The starting design is an antibody Fv modelled against a bacterial DUF4258 domain-containing protein, with all three VH loops and the third VL loop resting on the target.

The target sequence: MKKEFGLHWIKNKILTKEYECSSHAEEERESEKITLDDIEQSIINGEILEHYPDDQRGECCLLLGYNKEGYPTHIVCGRTISDKLRIITVYIPSLPKWLDEKTRRR

The starting Fv: VH: EVQLVESGGGLVQPGGSLRLSCAASGFSFGFYEMNWVRQAPGKGLEWVSWIFAYPGATYYADSVKGRFTISRDNAKNSLSLQMNSLRDEDTAVYYCARDRHGYRGYAIDVWGQGTTVTVSS VL: DIQMTQSPSSVSASVGDRVTITCRASQGINNRLAWYQQKPGKAPKFLIYAASYLQSGVPSRFSGSGSGTDFTLTISSLQPEDFATYYCLQQYATPLTFGGGTKVEIK

Numbering runs sequentially along each chain, and binder residues carry a VH or VL prefix. VH Glu33 and VH Asp99 form salt bridges with target Lys97, while aromatic side chains gather around that lysine and its neighbor Pro96. VH Tyr54 lies against target Tyr52, Arg57, Cys60 and Val76, and CDR-H1 covers target His24.

Each trial is compared with the baseline, the best design so far. All structures and outcomes are computed predictions, unconfirmed by experiment.

What happens with VH p.His101Pro/VL p.Gln91Ser? Predicted affinity holds about level, and the baseline stays. In CDR-H3, the proline trades histidine's contact with target Tyr91 for target Glu27 and Glu28, plus a backbone hydrogen bond to target Ser31. The serine still meets target Pro96. Hydrogen bonds appear elsewhere as some packing disappears, so gains and losses may cancel.

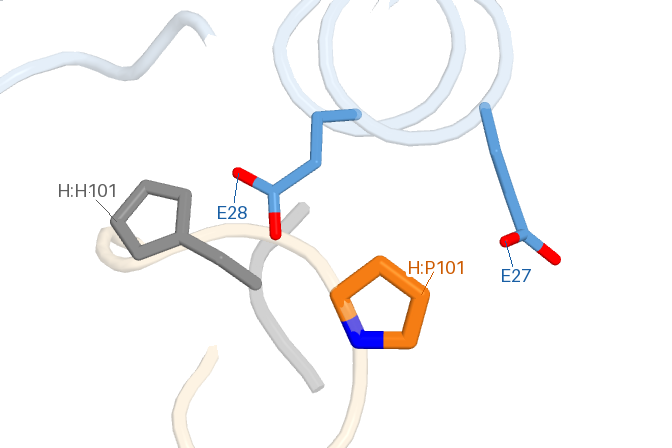
VH p.His101Pro near target Glu27 and Glu28, with the old binder laid onto the new pose; the old side chain is gray, the new one orange and target residues blue. Dashes in these pictures mark polar contacts in a single prediction; the text follows the consensus of the predictions, so the two can differ.

How does VH p.Trp50Gln/VL p.Thr94Val fare? It is expected to be a much weaker binder. The CDR-H2 tryptophan spans target Pro96, Lys97 and Arg105, and the CDR-L3 threonine also touches that arginine. The variant cannot be placed reliably. Losing the broad indole surface is a plausible cause, though neither substitution is tested alone.

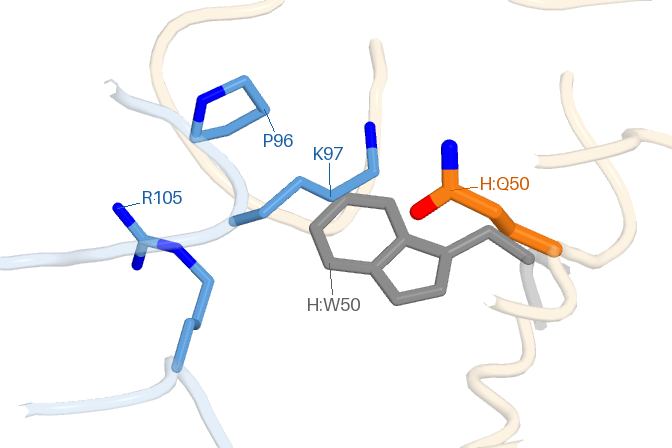
VH p.Trp50Gln with target Pro96, Lys97 and Arg105.

What about VH p.Gly102Ser/VL p.Arg32Tyr? Predicted affinity rises, and both substitutions enter the baseline. In CDR-L1, arginine only grazes target Leu95, whereas tyrosine settles against it, and a ring probably suits that nonpolar side chain better than a charge does. VH Ser102 scarcely reaches the target, like the glycine before it, but could contribute by restricting its loop.

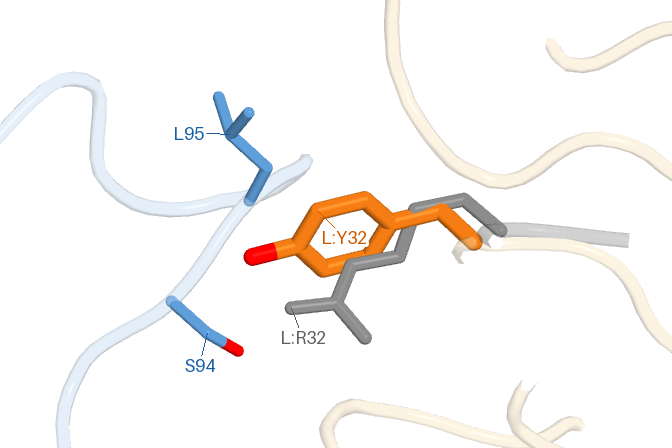
VL p.Arg32Tyr beside target Ser94 and Leu95.

What does VH p.Trp50Met/p.Phe52Tyr do? It is predicted to destabilize the complex greatly. Methionine gives up tryptophan's contacts with target Pro96 and Lys97 and merely brushes target Arg105. The tyrosine keeps phenylalanine's contact with target Arg104 but loses target Lys97. VH Glu33 gains packing against the lysine, apparently too little to replace the rings.

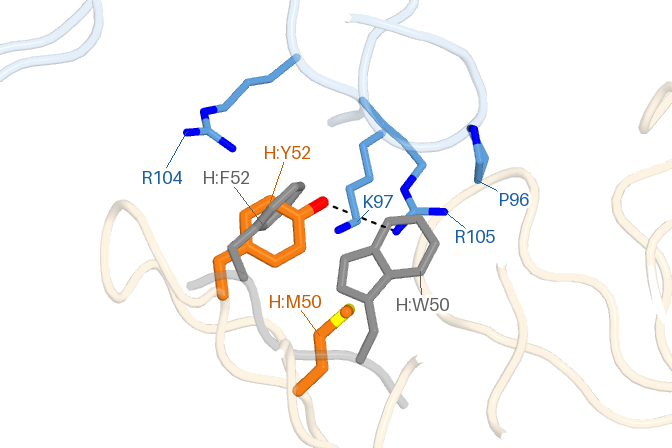
VH p.Trp50Met/p.Phe52Tyr among target Pro96, Lys97, Arg104 and Arg105.

Where does VH p.Phe52Ser/p.His101Pro lead? Predicted affinity falls sharply. No trustworthy pose shows what becomes of phenylalanine's contacts with target Lys97 and Arg104, or histidine's with target Tyr91. The same proline is tolerated in the first trial, in a different background, so suspicion leans toward the serine.

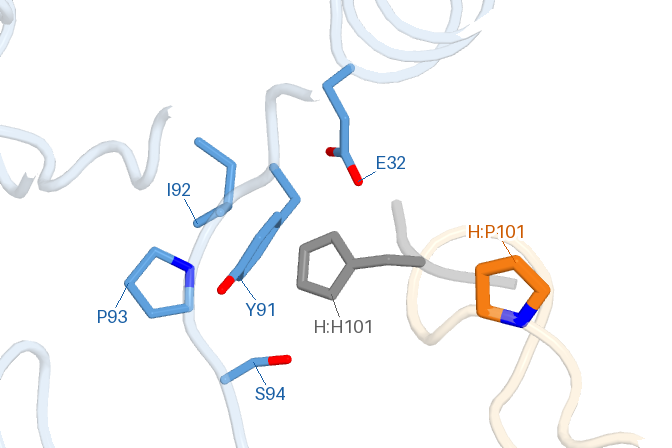
VH p.His101Pro near target Glu32 and Tyr91 through Ser94.

Does VH p.Ser28Thr/p.Tyr32His matter? The pair is computed to be roughly neutral and is not kept. In CDR-H1, threonine skims target His24 just as serine does, and histidine takes over tyrosine's contact with that residue. A smaller ring seems sufficient here.

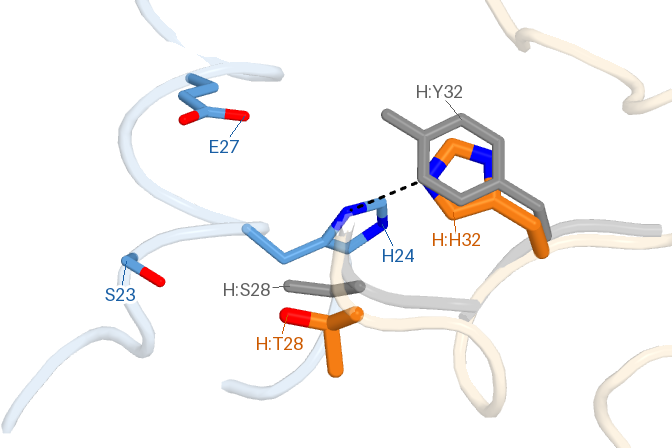
VH p.Ser28Thr/p.Tyr32His beside target Ser23, His24 and Glu27.

What follows from VH p.Tyr59Leu/p.Asp99Asn? The result is computed to be strongly unfavorable. In the baseline, the tyrosine lies along target Arg105 and Arg106 and hydrogen-bonds to the latter's backbone, while the aspartate pairs with target Lys97. The variant has no dependable pose, but leucine lacks the hydroxyl and asparagine the charge, and either loss could matter.

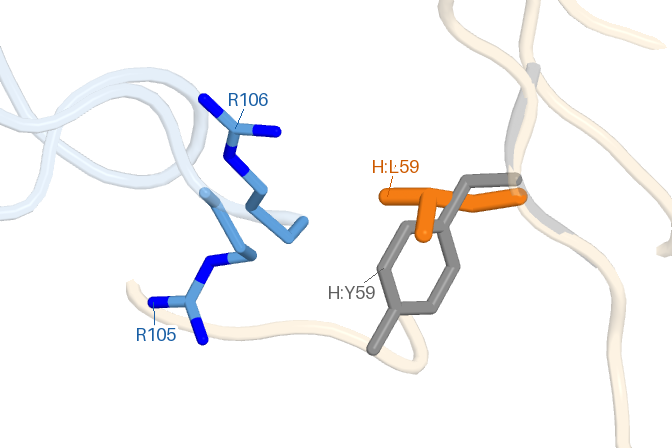
VH p.Tyr59Leu, laid onto the earlier design's pose, with target Arg105 and Arg106.

How does CDR-L3 take VL p.Gln91Trp/p.Thr94Pro? Predicted affinity drops steeply. The new residues still meet target Pro96 and Arg105, respectively. However, VL Leu96 loses target Pro96 and VH His101 loses target Tyr91, suggesting that added bulk or a stiffer backbone displaces other parts of the interface.

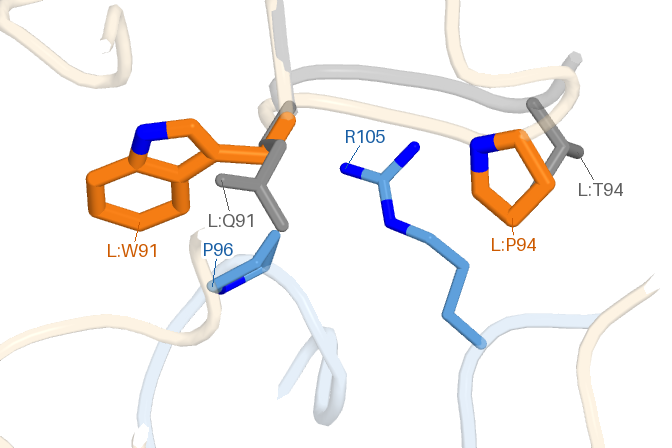
VL p.Gln91Trp/p.Thr94Pro with target Pro96 and Arg105, the old binder laid onto the new pose.

And VH p.His101Leu/VL p.Tyr92Met? This is expected to be a far weaker binder. Leucine preserves the contact with target Tyr91, and methionine keeps the backbone hydrogen bond to target Arg105, but tyrosine's contact with target Leu95 disappears. Uncovering that leucine may be costly, as may removing histidine's polar ring.

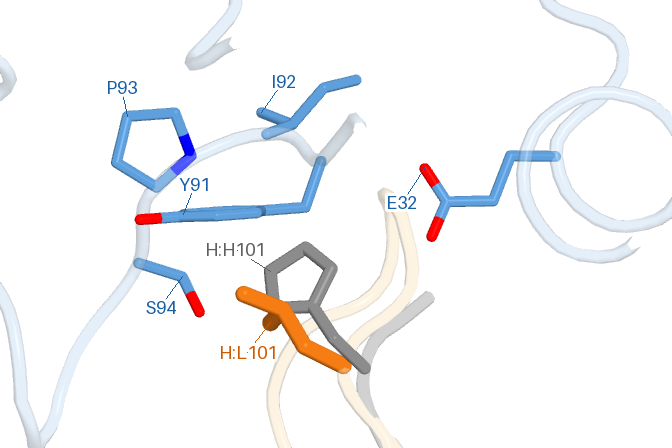
VH p.His101Leu near target Glu32 and Tyr91 through Ser94.

What comes of VH p.Phe31His/p.His101Trp? It is predicted to destabilize the complex severely. In the baseline, phenylalanine touches target His24 and Ile88, and histidine touches target Tyr91. A more polar ring at the first site or a bulkier one at the second could fit poorly, but the modelled placement is too uncertain to tell.

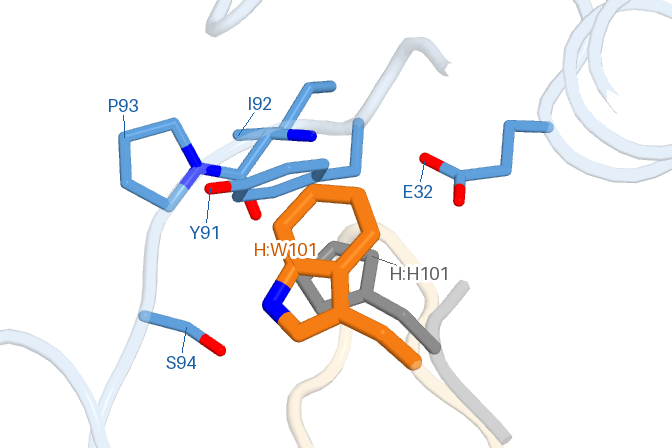
VH p.His101Trp, laid onto the earlier design's pose, near target Glu32 and Tyr91 through Ser94.

What is the effect of VH p.Phe31His/p.Ala53Gly? Predicted affinity falls a long way. Histidine retains target His24 but loses target Ile88, consistent with the isoleucine preferring a larger, less polar ring. Glycine keeps alanine's backbone hydrogen bond to target Arg57, though its flexibility could carry a cost too.

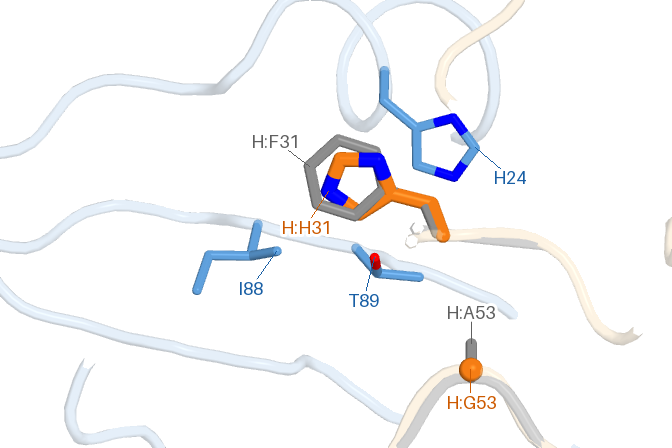
VH p.Phe31His/p.Ala53Gly with target His24, Ile88 and Thr89.

How does CDR-H2 respond to VH p.Tyr54Phe/p.Tyr59Gln? The pair is predicted to stabilize the complex and joins the baseline. Phenylalanine stays against target Tyr52, Arg57, Cys60 and Val76 and keeps the backbone hydrogen bond to target Arg104, giving up a hydrogen bond to target Arg57 and a contact with target Ile88. Glutamine preserves the bond to the backbone of target Arg106, with less packing. The largely nonpolar patch may prefer a ring without a hydroxyl, but the contacts alone do not explain the gain.

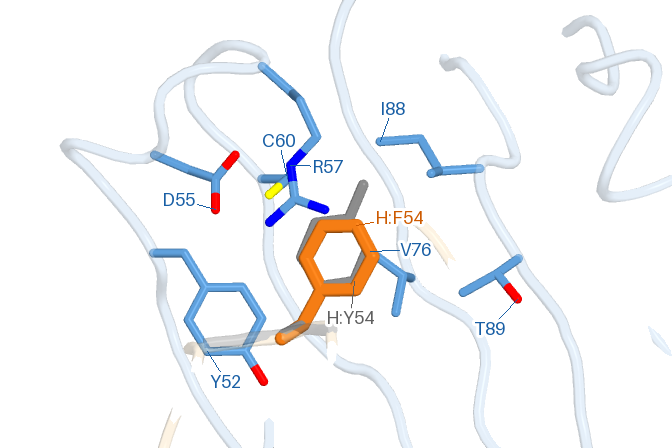
VH p.Tyr54Phe among target Tyr52, Arg57, Cys60, Val76 and Ile88.

What does VH p.Gly30Leu/p.Tyr103Glu bring? It is computed to be highly unfavorable. Leucine keeps glycine's backbone hydrogen bond to target Arg57 and adds packing there. In CDR-H3, tyrosine touches target Glu32 and Lys33, whereas glutamate touches only the former. Repulsion between these acids, or strain from replacing glycine, may outweigh the added contacts.

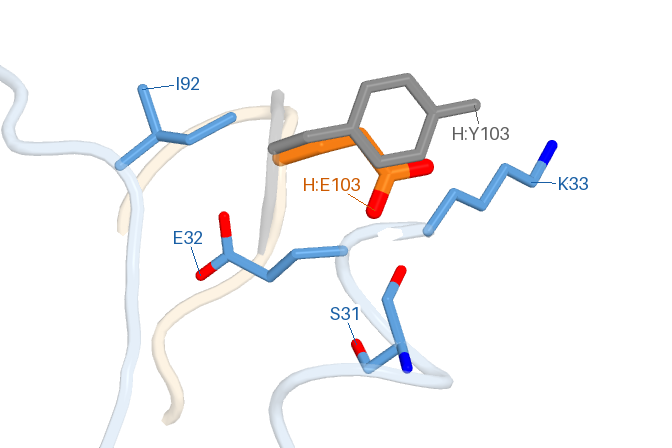
VH p.Tyr103Glu beside target Ser31, Glu32, Lys33 and Ile92.

How about VH p.Phe31Tyr/p.Glu33Asp? This variant is expected to be a stronger binder and becomes the baseline. Tyrosine maintains phenylalanine's contacts with target His24 and Ile88. Aspartate keeps the salt bridge to target Lys97 and now also nestles against it. The shorter acid may fit more snugly, although either substitution could be responsible.

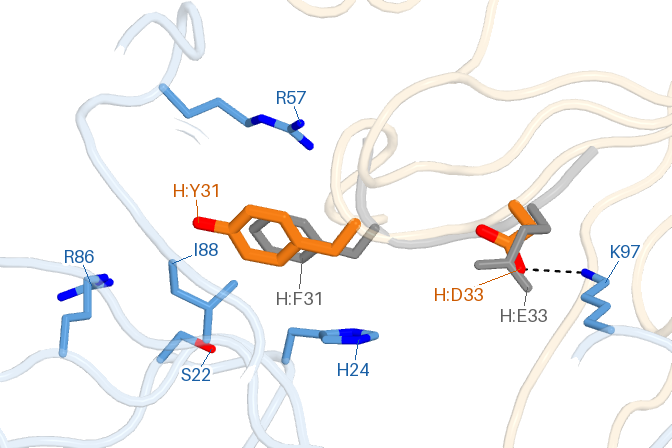
VH p.Phe31Tyr/p.Glu33Asp with target residues including His24, Ile88 and Lys97.

What results from VH p.Phe54Lys/p.Gln59Tyr? Predicted affinity falls heavily, and no reliable pose emerges. Tyrosine replaces the glutamine at target Arg106, a spot it already occupies in earlier baselines. The lysine is therefore the likelier cause, bringing a positive charge to phenylalanine's mostly nonpolar site beside target Arg57.

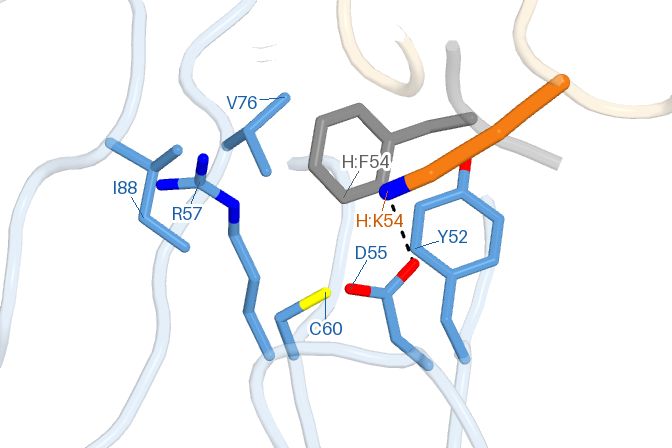
VH p.Phe54Lys among target Tyr52, Asp55, Arg57, Cys60, Val76 and Ile88.

The best design combines VH p.Phe31Tyr/p.Glu33Asp/p.Tyr54Phe/p.Tyr59Gln/p.Gly102Ser with VL p.Arg32Tyr. Its interface is modelled with confidence, and it is expected to be a much stronger binder than the start.

Its sequence: VH: EVQLVESGGGLVQPGGSLRLSCAASGFSFGYYDMNWVRQAPGKGLEWVSWIFAFPGATQYADSVKGRFTISRDNAKNSLSLQMNSLRDEDTAVYYCARDRHSYRGYAIDVWGQGTTVTVSS VL: DIQMTQSPSSVSASVGDRVTITCRASQGINNYLAWYQQKPGKAPKFLIYAASYLQSGVPSRFSGSGSGTDFTLTISSLQPEDFATYYCLQQYATPLTFGGGTKVEIK

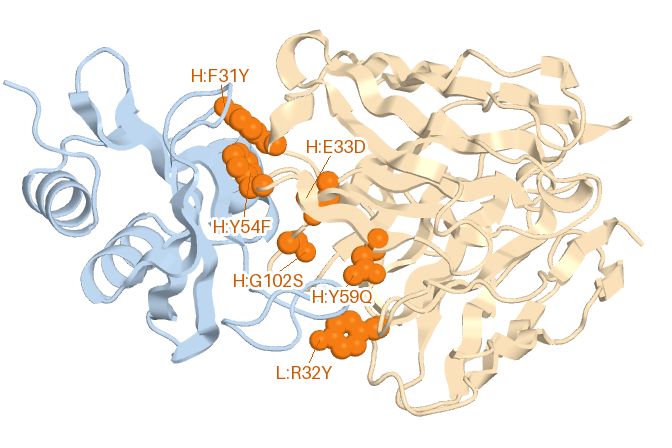
The whole final complex, with the target pale blue, the binder pale orange and side chains that differ from the start as orange spheres.

What does this target want from a binder? Since substitutions come in pairs, preferences at single positions remain inferences. The predictions favor surrounding target Pro96 and Lys97 with the aromatic VH Trp50, Phe52 and Tyr106, while the acidic VH Asp33 and Asp99 pair with the lysine. They also favor rings on nonpolar surfaces: VH Phe54 at target Cys60 and Val76, VH Tyr31 at target Ile88, and VL Tyr32 and Tyr92 at target Leu95. VH position 59 appears to suit a side chain that can hydrogen-bond to the backbone of target Arg106.

The predictions argue against stripping rings or charge from around target Lys97, adding bulk and rigidity to CDR-L3, or placing histidine at VH position 31, lysine at VH position 54 or an acid beside target Glu32.